The target is an ATPase from Prochlorothrix hollandica.

Target sequence: MVAGTREPGGKYEEALPLLERSLAIREQELGANDPSTATSLNNLALLYQSMGRYEEALPLFQRAVEIATQTLGPDHPNTQLFKQNLQILRDSLNP

Starting minibinder: SFGEVFLYILLSKEAVANKEQKKYPKNSKKFNDAYSKYNVAVQKLRYELKKLSEKGVSDEELKKIAKEELSEIQDEFKKELQ

All structures and outcomes below are model-based predictions, not experimental measurements.

## Candidate 1

S36P alters a serine in the binder's second helix that grazes target H76 and N78. Predicted binding is weakened, and the starting design remains the current lead. Proline rests against target N78, but it lacks a backbone NH and probably strains the helix.

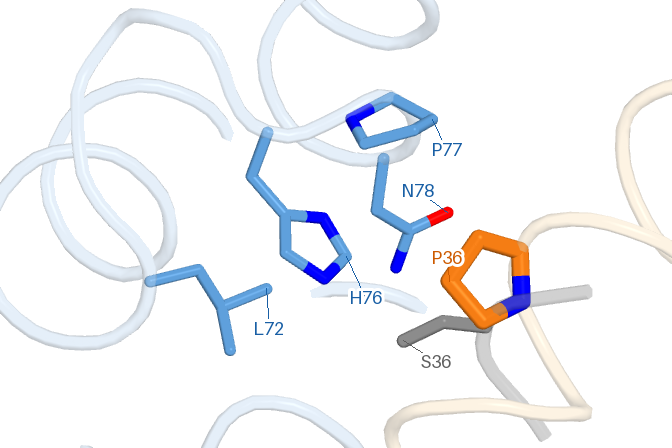
S36P near target H76 and N78, with the old side chain gray, the new one orange and target residues blue. Throughout, dashed lines are the polar contacts of just the one model drawn; the discussion ignores those that don't recur across predictions.

## Candidate 2

G3I, E4M, K26F and S36N come together. Binder G3 skims target Y12, E4 forms a salt bridge with target K11, K26 contacts target L30, and S36 borders target N78. The variant is predicted to bind far worse than the current lead. No reliable complex emerges, so the contacts cannot assign blame.

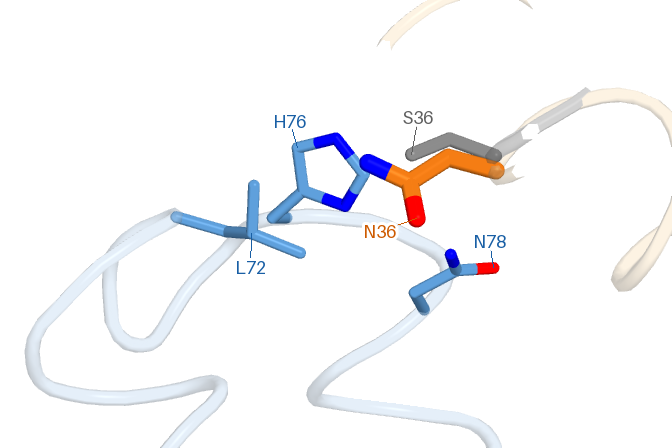
S36N near target H76 and N78, with the variant laid onto the earlier pose.

## Candidate 3

S36N now appears alone, at the serine beside target H76 and N78. The complex is expected to form much less readily. Its geometry is again uncertain, and this mutation could suffice to explain the previous result. The site may have little room beyond serine.

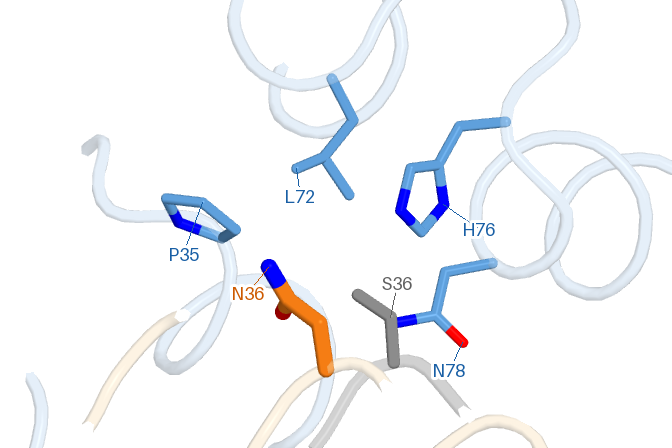
S36N near target L72, H76 and N78.

## Candidate 4

Q43E changes a second-helix glutamine lying against target L81. Predicted binding improves, and this becomes the current lead. Glutamate keeps that contact and hydrogen-bonds to target N85. Binder Y47 also engages target Q84 and N85, while binder R46 reaches target L46. The carboxylate plausibly organizes this polar cluster.

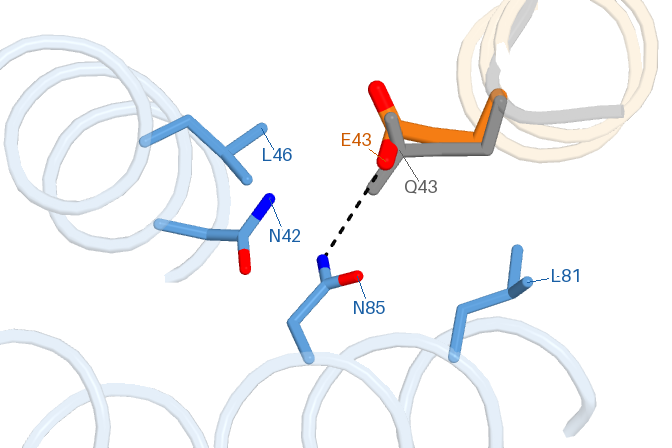
Q43E with target L46, L81 and N85.

## Candidate 5

E43D shortens the side chain touching target L81 and N85. The variant is computed to be a much poorer binder than the current lead. Aspartate still meets L81 but loses the N85 hydrogen bond, and binder V40 leaves target L81. With charge unchanged, reach appears to matter.

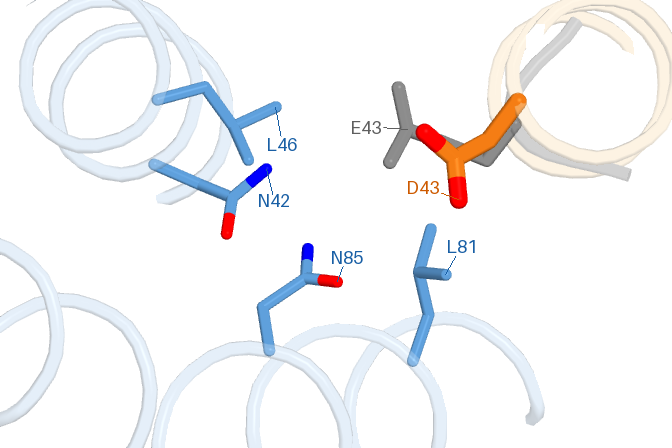
E43D with target L81 and N85.

## Candidate 6

F6Y adds a hydroxyl to a first-helix ring nestled against target Y12, L46, L47 and S50. The complex is predicted to form far less readily. Tyrosine retains only L46 and S50, and binder E14, V40 and R46 also lose packing. This largely nonpolar patch probably cannot accommodate the longer, more polar group.

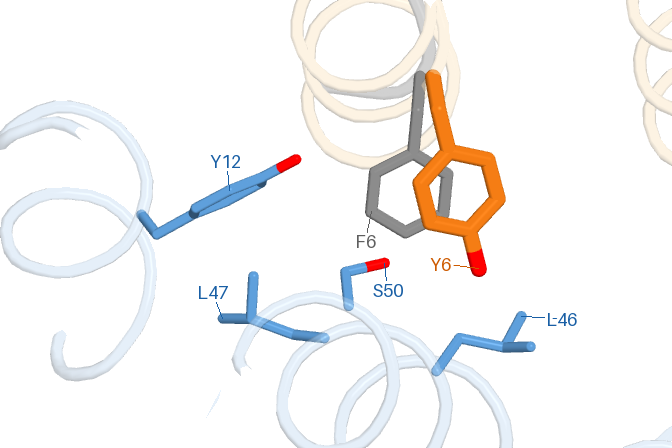
F6Y with target Y12, L46, L47 and S50.

## Candidate 7

G3N, K13E, K26M and E43W are combined. Binder G3 grazes target Y12, K13 hydrogen-bonds to target N43, K26 contacts target E29 and L30, and E43 meets target L81 and N85. Modelled binding is weakened relative to the current lead. Tryptophan covers target L81 and Q84, but hydrogen bonds to target N43, N78 and N85 disappear. These losses may contribute, although no mutation is isolated.

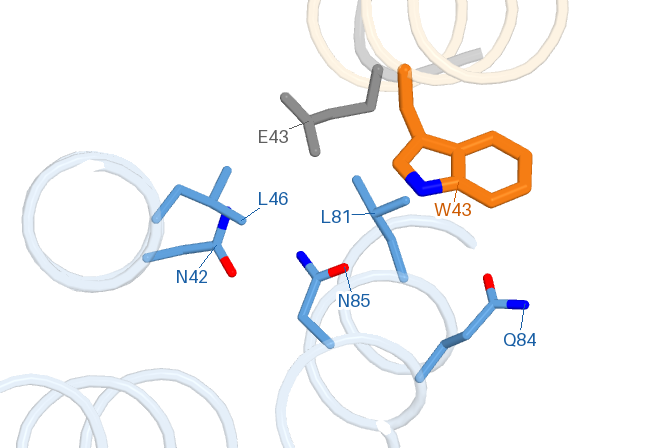
E43W with target L81, Q84 and N85.

## Candidate 8

F6L replaces the ring contacting target Y12, L46, L47 and S50. The variant is predicted to be a better binder and becomes the current lead. Leucine only brushes L46 and S50, while binder L10 gains contact with target L46. A smaller side chain may let the helix settle more comfortably.

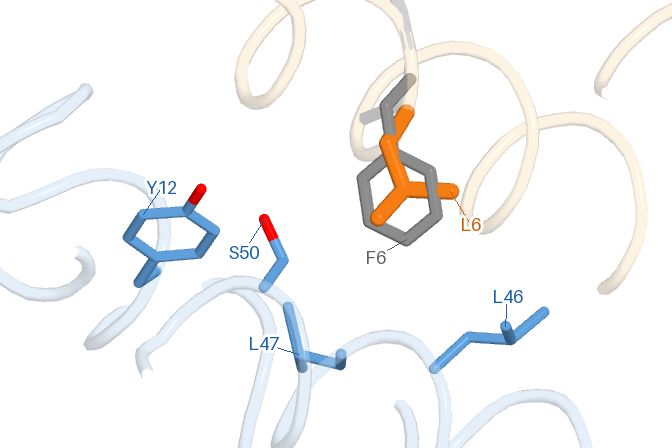
F6L with target Y12, L46, L47 and S50.

## Candidate 9

This candidate carries Q21L, N32Y, Y35F and E43Q. Binder Q21 hydrogen-bonds to target R26 and S36, Y35 to target R26, and E43 to target N85, while N32 has no stable partner. The complex is expected to form much less readily. The new Y32 bonds to target D34 and Q43 keeps the N85 bond, but positions 21 and 35 lose their hydrogen bonds. That loss and the reversal of Q43E are both possible causes.

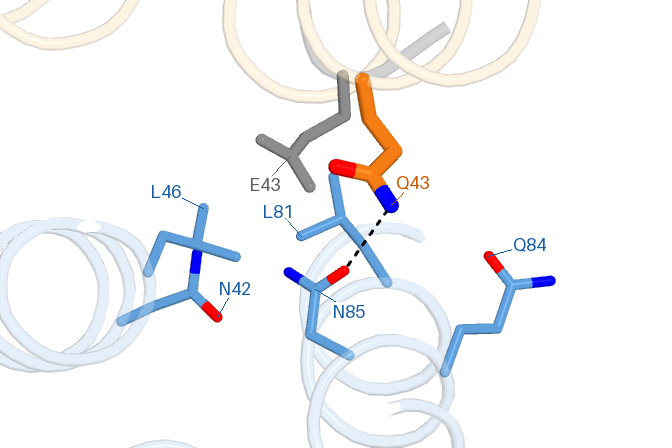
E43Q with target L81, Q84 and N85.

## Candidate 10

S36K replaces a binder serine that, in the current lead, hydrogen-bonds to target N78 through both backbone and side chain. Predicted binding is greatly weakened. Lysine finds no lasting partner, binder L10 loses target L46 and L47, and binder K13 loses its bond to target N43. The long side chain seems to shift the whole binder.

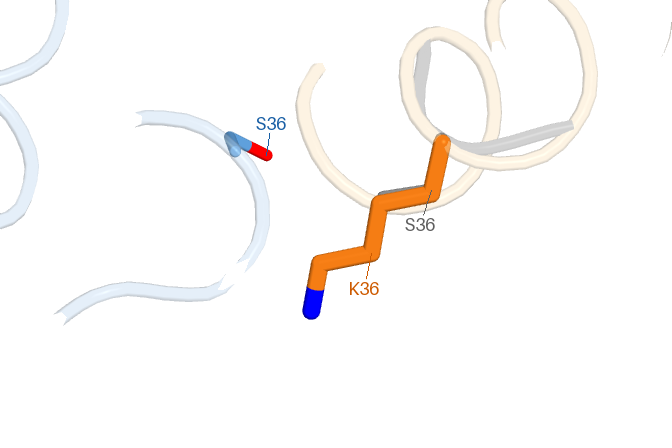
S36K with target S36, the old binder laid onto the new pose.

## Candidate 11

L6V trims the leucine that lightly touches target L46 and S50. The variant is predicted to bind about as well as the current lead and is not retained. Valine makes the same faint contacts, and the backbone at binder G3 and E4 bonds to target Y12. Either modest aliphatic residue apparently fits.

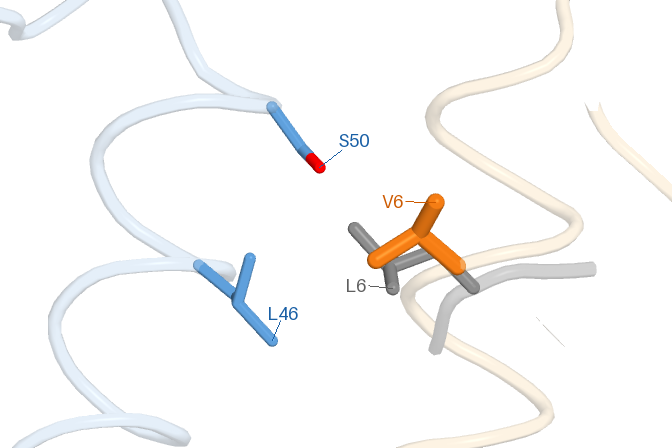
L6V with target L46 and S50.

## Candidate 12

G3Y adds a ring where the binder's first helix skims target Y12 and S50. The complex is computed to form less readily. Tyrosine contacts target Y12, L47, S50 and M51, so the contacts do not explain the decline. Bulk here may hinder the helix's close approach.

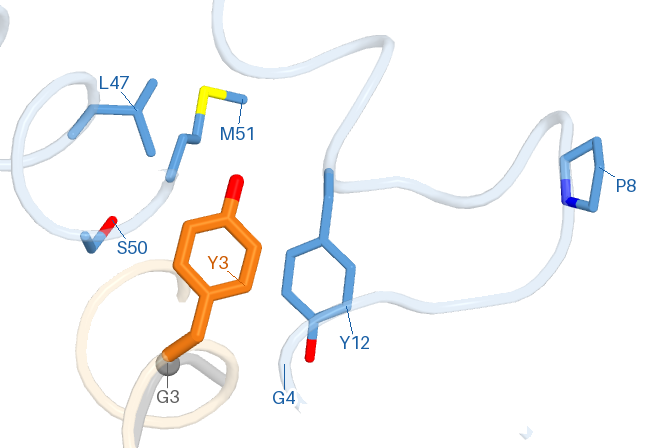
G3Y with target Y12, L47, S50 and M51.

## Candidate 13

L11F, K13H, F31Y and R46L come together. Binder L11 contacts target A15, K13 bonds to target N43, R46 engages target L46 and N85, and F31 has no consistent contact. Modelled binding falls far below that of the current lead. F11 moves to target L18 and H13 keeps the N43 bond, but position 46 loses its N85 bond and binder Y47 leaves target I88. Disruption around N85 is one possible cause among several.

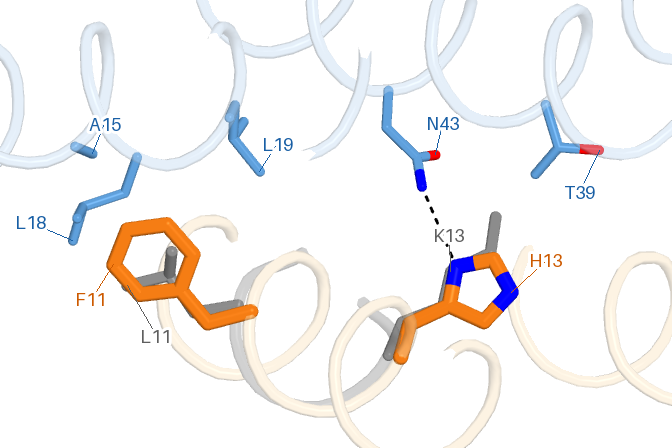
L11F and K13H with target A15, L18 and N43.

## Candidate 14

L6P, L7G, K13I and K26S alter binder residues that touch, respectively, target L46 and S50, K11 and Y12, N43, and L30. The variant is predicted to be a far worse binder. The complex has no dependable arrangement. Adjacent proline and glycine could destabilize the first helix, though their effects are not isolated.

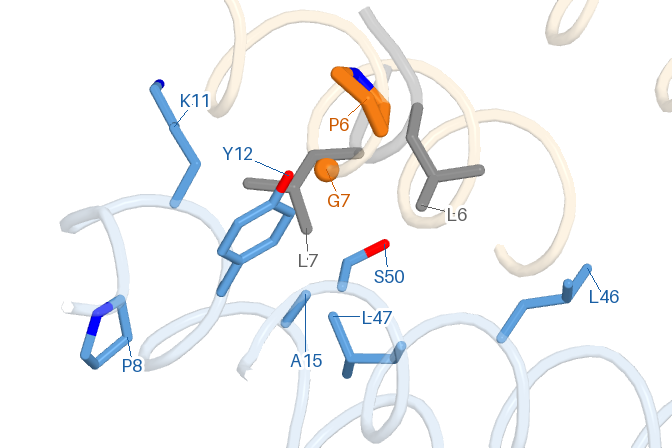
L7G and L6P near target K11, Y12, L46 and S50.

## Candidate 15

Y47R replaces a second-helix tyrosine that lies against target L81, Q84 and I88 and bonds to target N85. The complex is expected to form about as readily, and the current lead stays. Arginine hydrogen-bonds to target Q84, N85 and the L81 backbone but gives up I88. Polar gains seem to offset lost nonpolar contact.

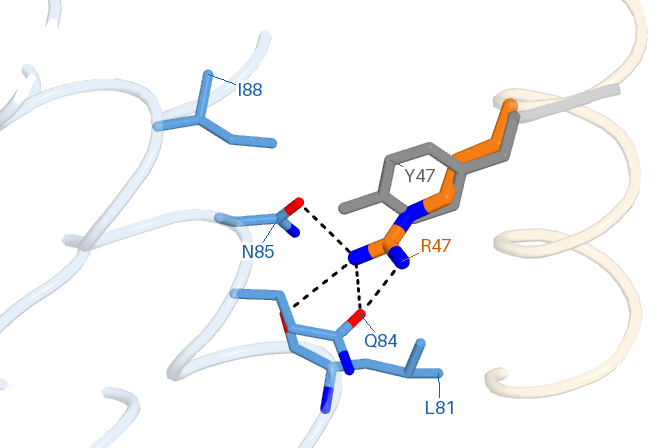
Y47R with target L81, Q84, N85 and I88.

## Candidate 16

G3Y, E4W, K26I and N39I are combined. Binder G3 grazes target Y12 and S50, E4 pairs with target K11, K26 contacts target L30, and N39 bonds to target N78. Predicted binding is severely weakened, and the binder cannot be placed reliably. G3Y was unfavorable alone, and removing two polar interactions may compound it.

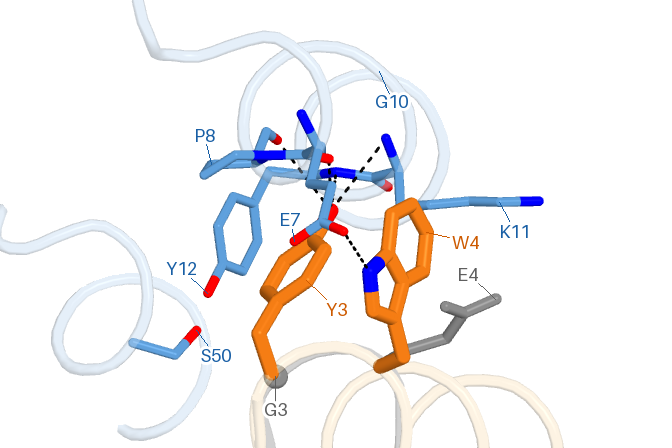
G3Y and E4W near target K11, Y12 and S50.

## Candidate 17

L7V shortens a first-helix leucine resting on target K11 and Y12. The variant is computed to bind better and becomes the current lead. Valine keeps both contacts and adds target A15, while binder L11 gains target L18, although binder Y35 loses its bond to target R26. Reduced bulk probably seats the helix more snugly.

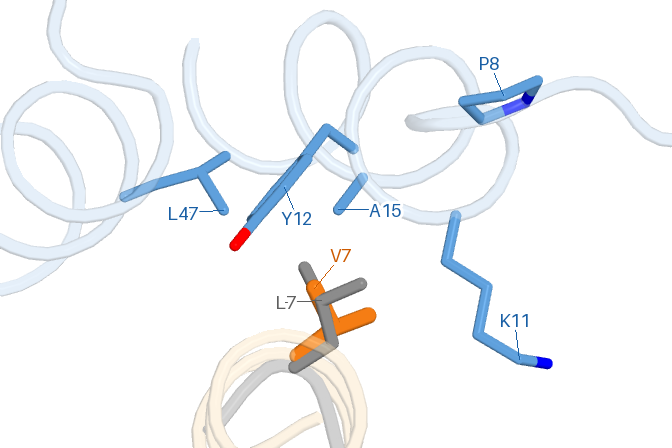
L7V with target K11, Y12 and A15.

## Candidate 18

This candidate carries N18D, P25K, N32K and K37D. Binder N18 hydrogen-bonds to target S22 and R26, N32 brushes target S36, and P25 and K37 lack stable partners. The complex is predicted to form more readily, making this the current lead. D18 keeps the S22 bond and forms a salt bridge with target R26, while K25 and K32 pair with target E29 and D34. D37 remains without a partner, and binder F31 settles against target R26 and L30. Complementary charges likely help, but no single mutation can be credited.

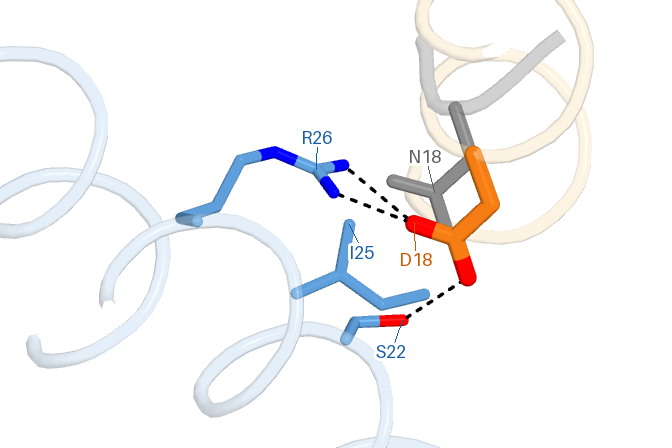
N18D with target S22, I25 and R26.

## Candidate 19

G3L enlarges the glycine that skims target P8, Y12 and S50. Predicted binding is weakened relative to the current lead. Leucine contacts Y12 and S50, but binder E14 loses its hydrogen bond to target S40. As with tyrosine, added bulk may displace the helix.

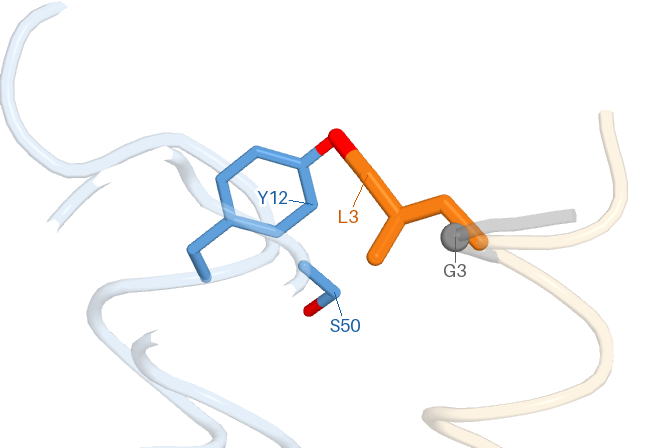
G3L with target Y12 and S50.

## Final design

The best design is candidate 18, which carries F6L, L7V, N18D, P25K, N32K, K37D and Q43E and is predicted to bind far better than the starting minibinder.

Final sequence: SFGEVLVYILLSKEAVADKEQKKYKKNSKKFKDAYSDYNVAVEKLRYELKKLSEKGVSDEELKKIAKEELSEIQDEFKKELQ

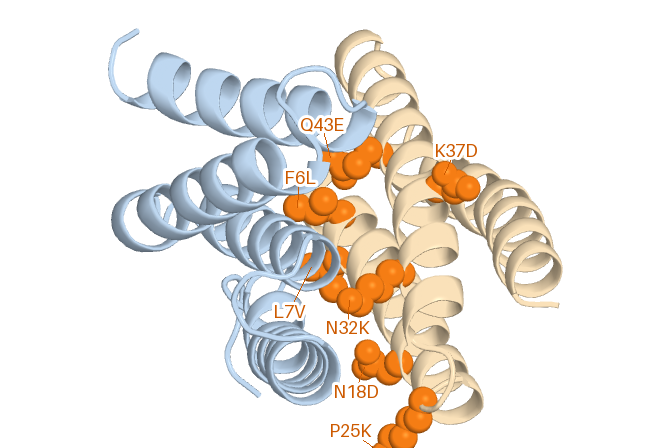
The final complex, with the target pale blue, the binder pale orange and side chains that differ from the start as orange spheres.

Along the binder's first helix, the predictions favor glycine at 3, leucine or valine at 6, and valine at 7 against target Y12. Binder L10 and L11 cover the nonpolar surface of target A15, L18, L19, L46 and L47.

The favored design also matches the target's polar groups. Binder K13 and E14 bond to target N43, E14 and D18 pair with target R26, and K25 and K32 face target E29 and D34. Binder Q21 and Y35 add hydrogen bonds to target R26 and S40, respectively. These assignments rest on contacts and combined mutations.

On the second helix, the predictions favor serine at 36, which joins binder N39 in bonding to target N78. They prefer glutamate at 43, long enough to reach target N85 alongside binder R46, and accept tyrosine or arginine at 47. They disfavor bulk at 3, aromatic rings at 6, proline, asparagine or lysine at 36, and aspartate at 43.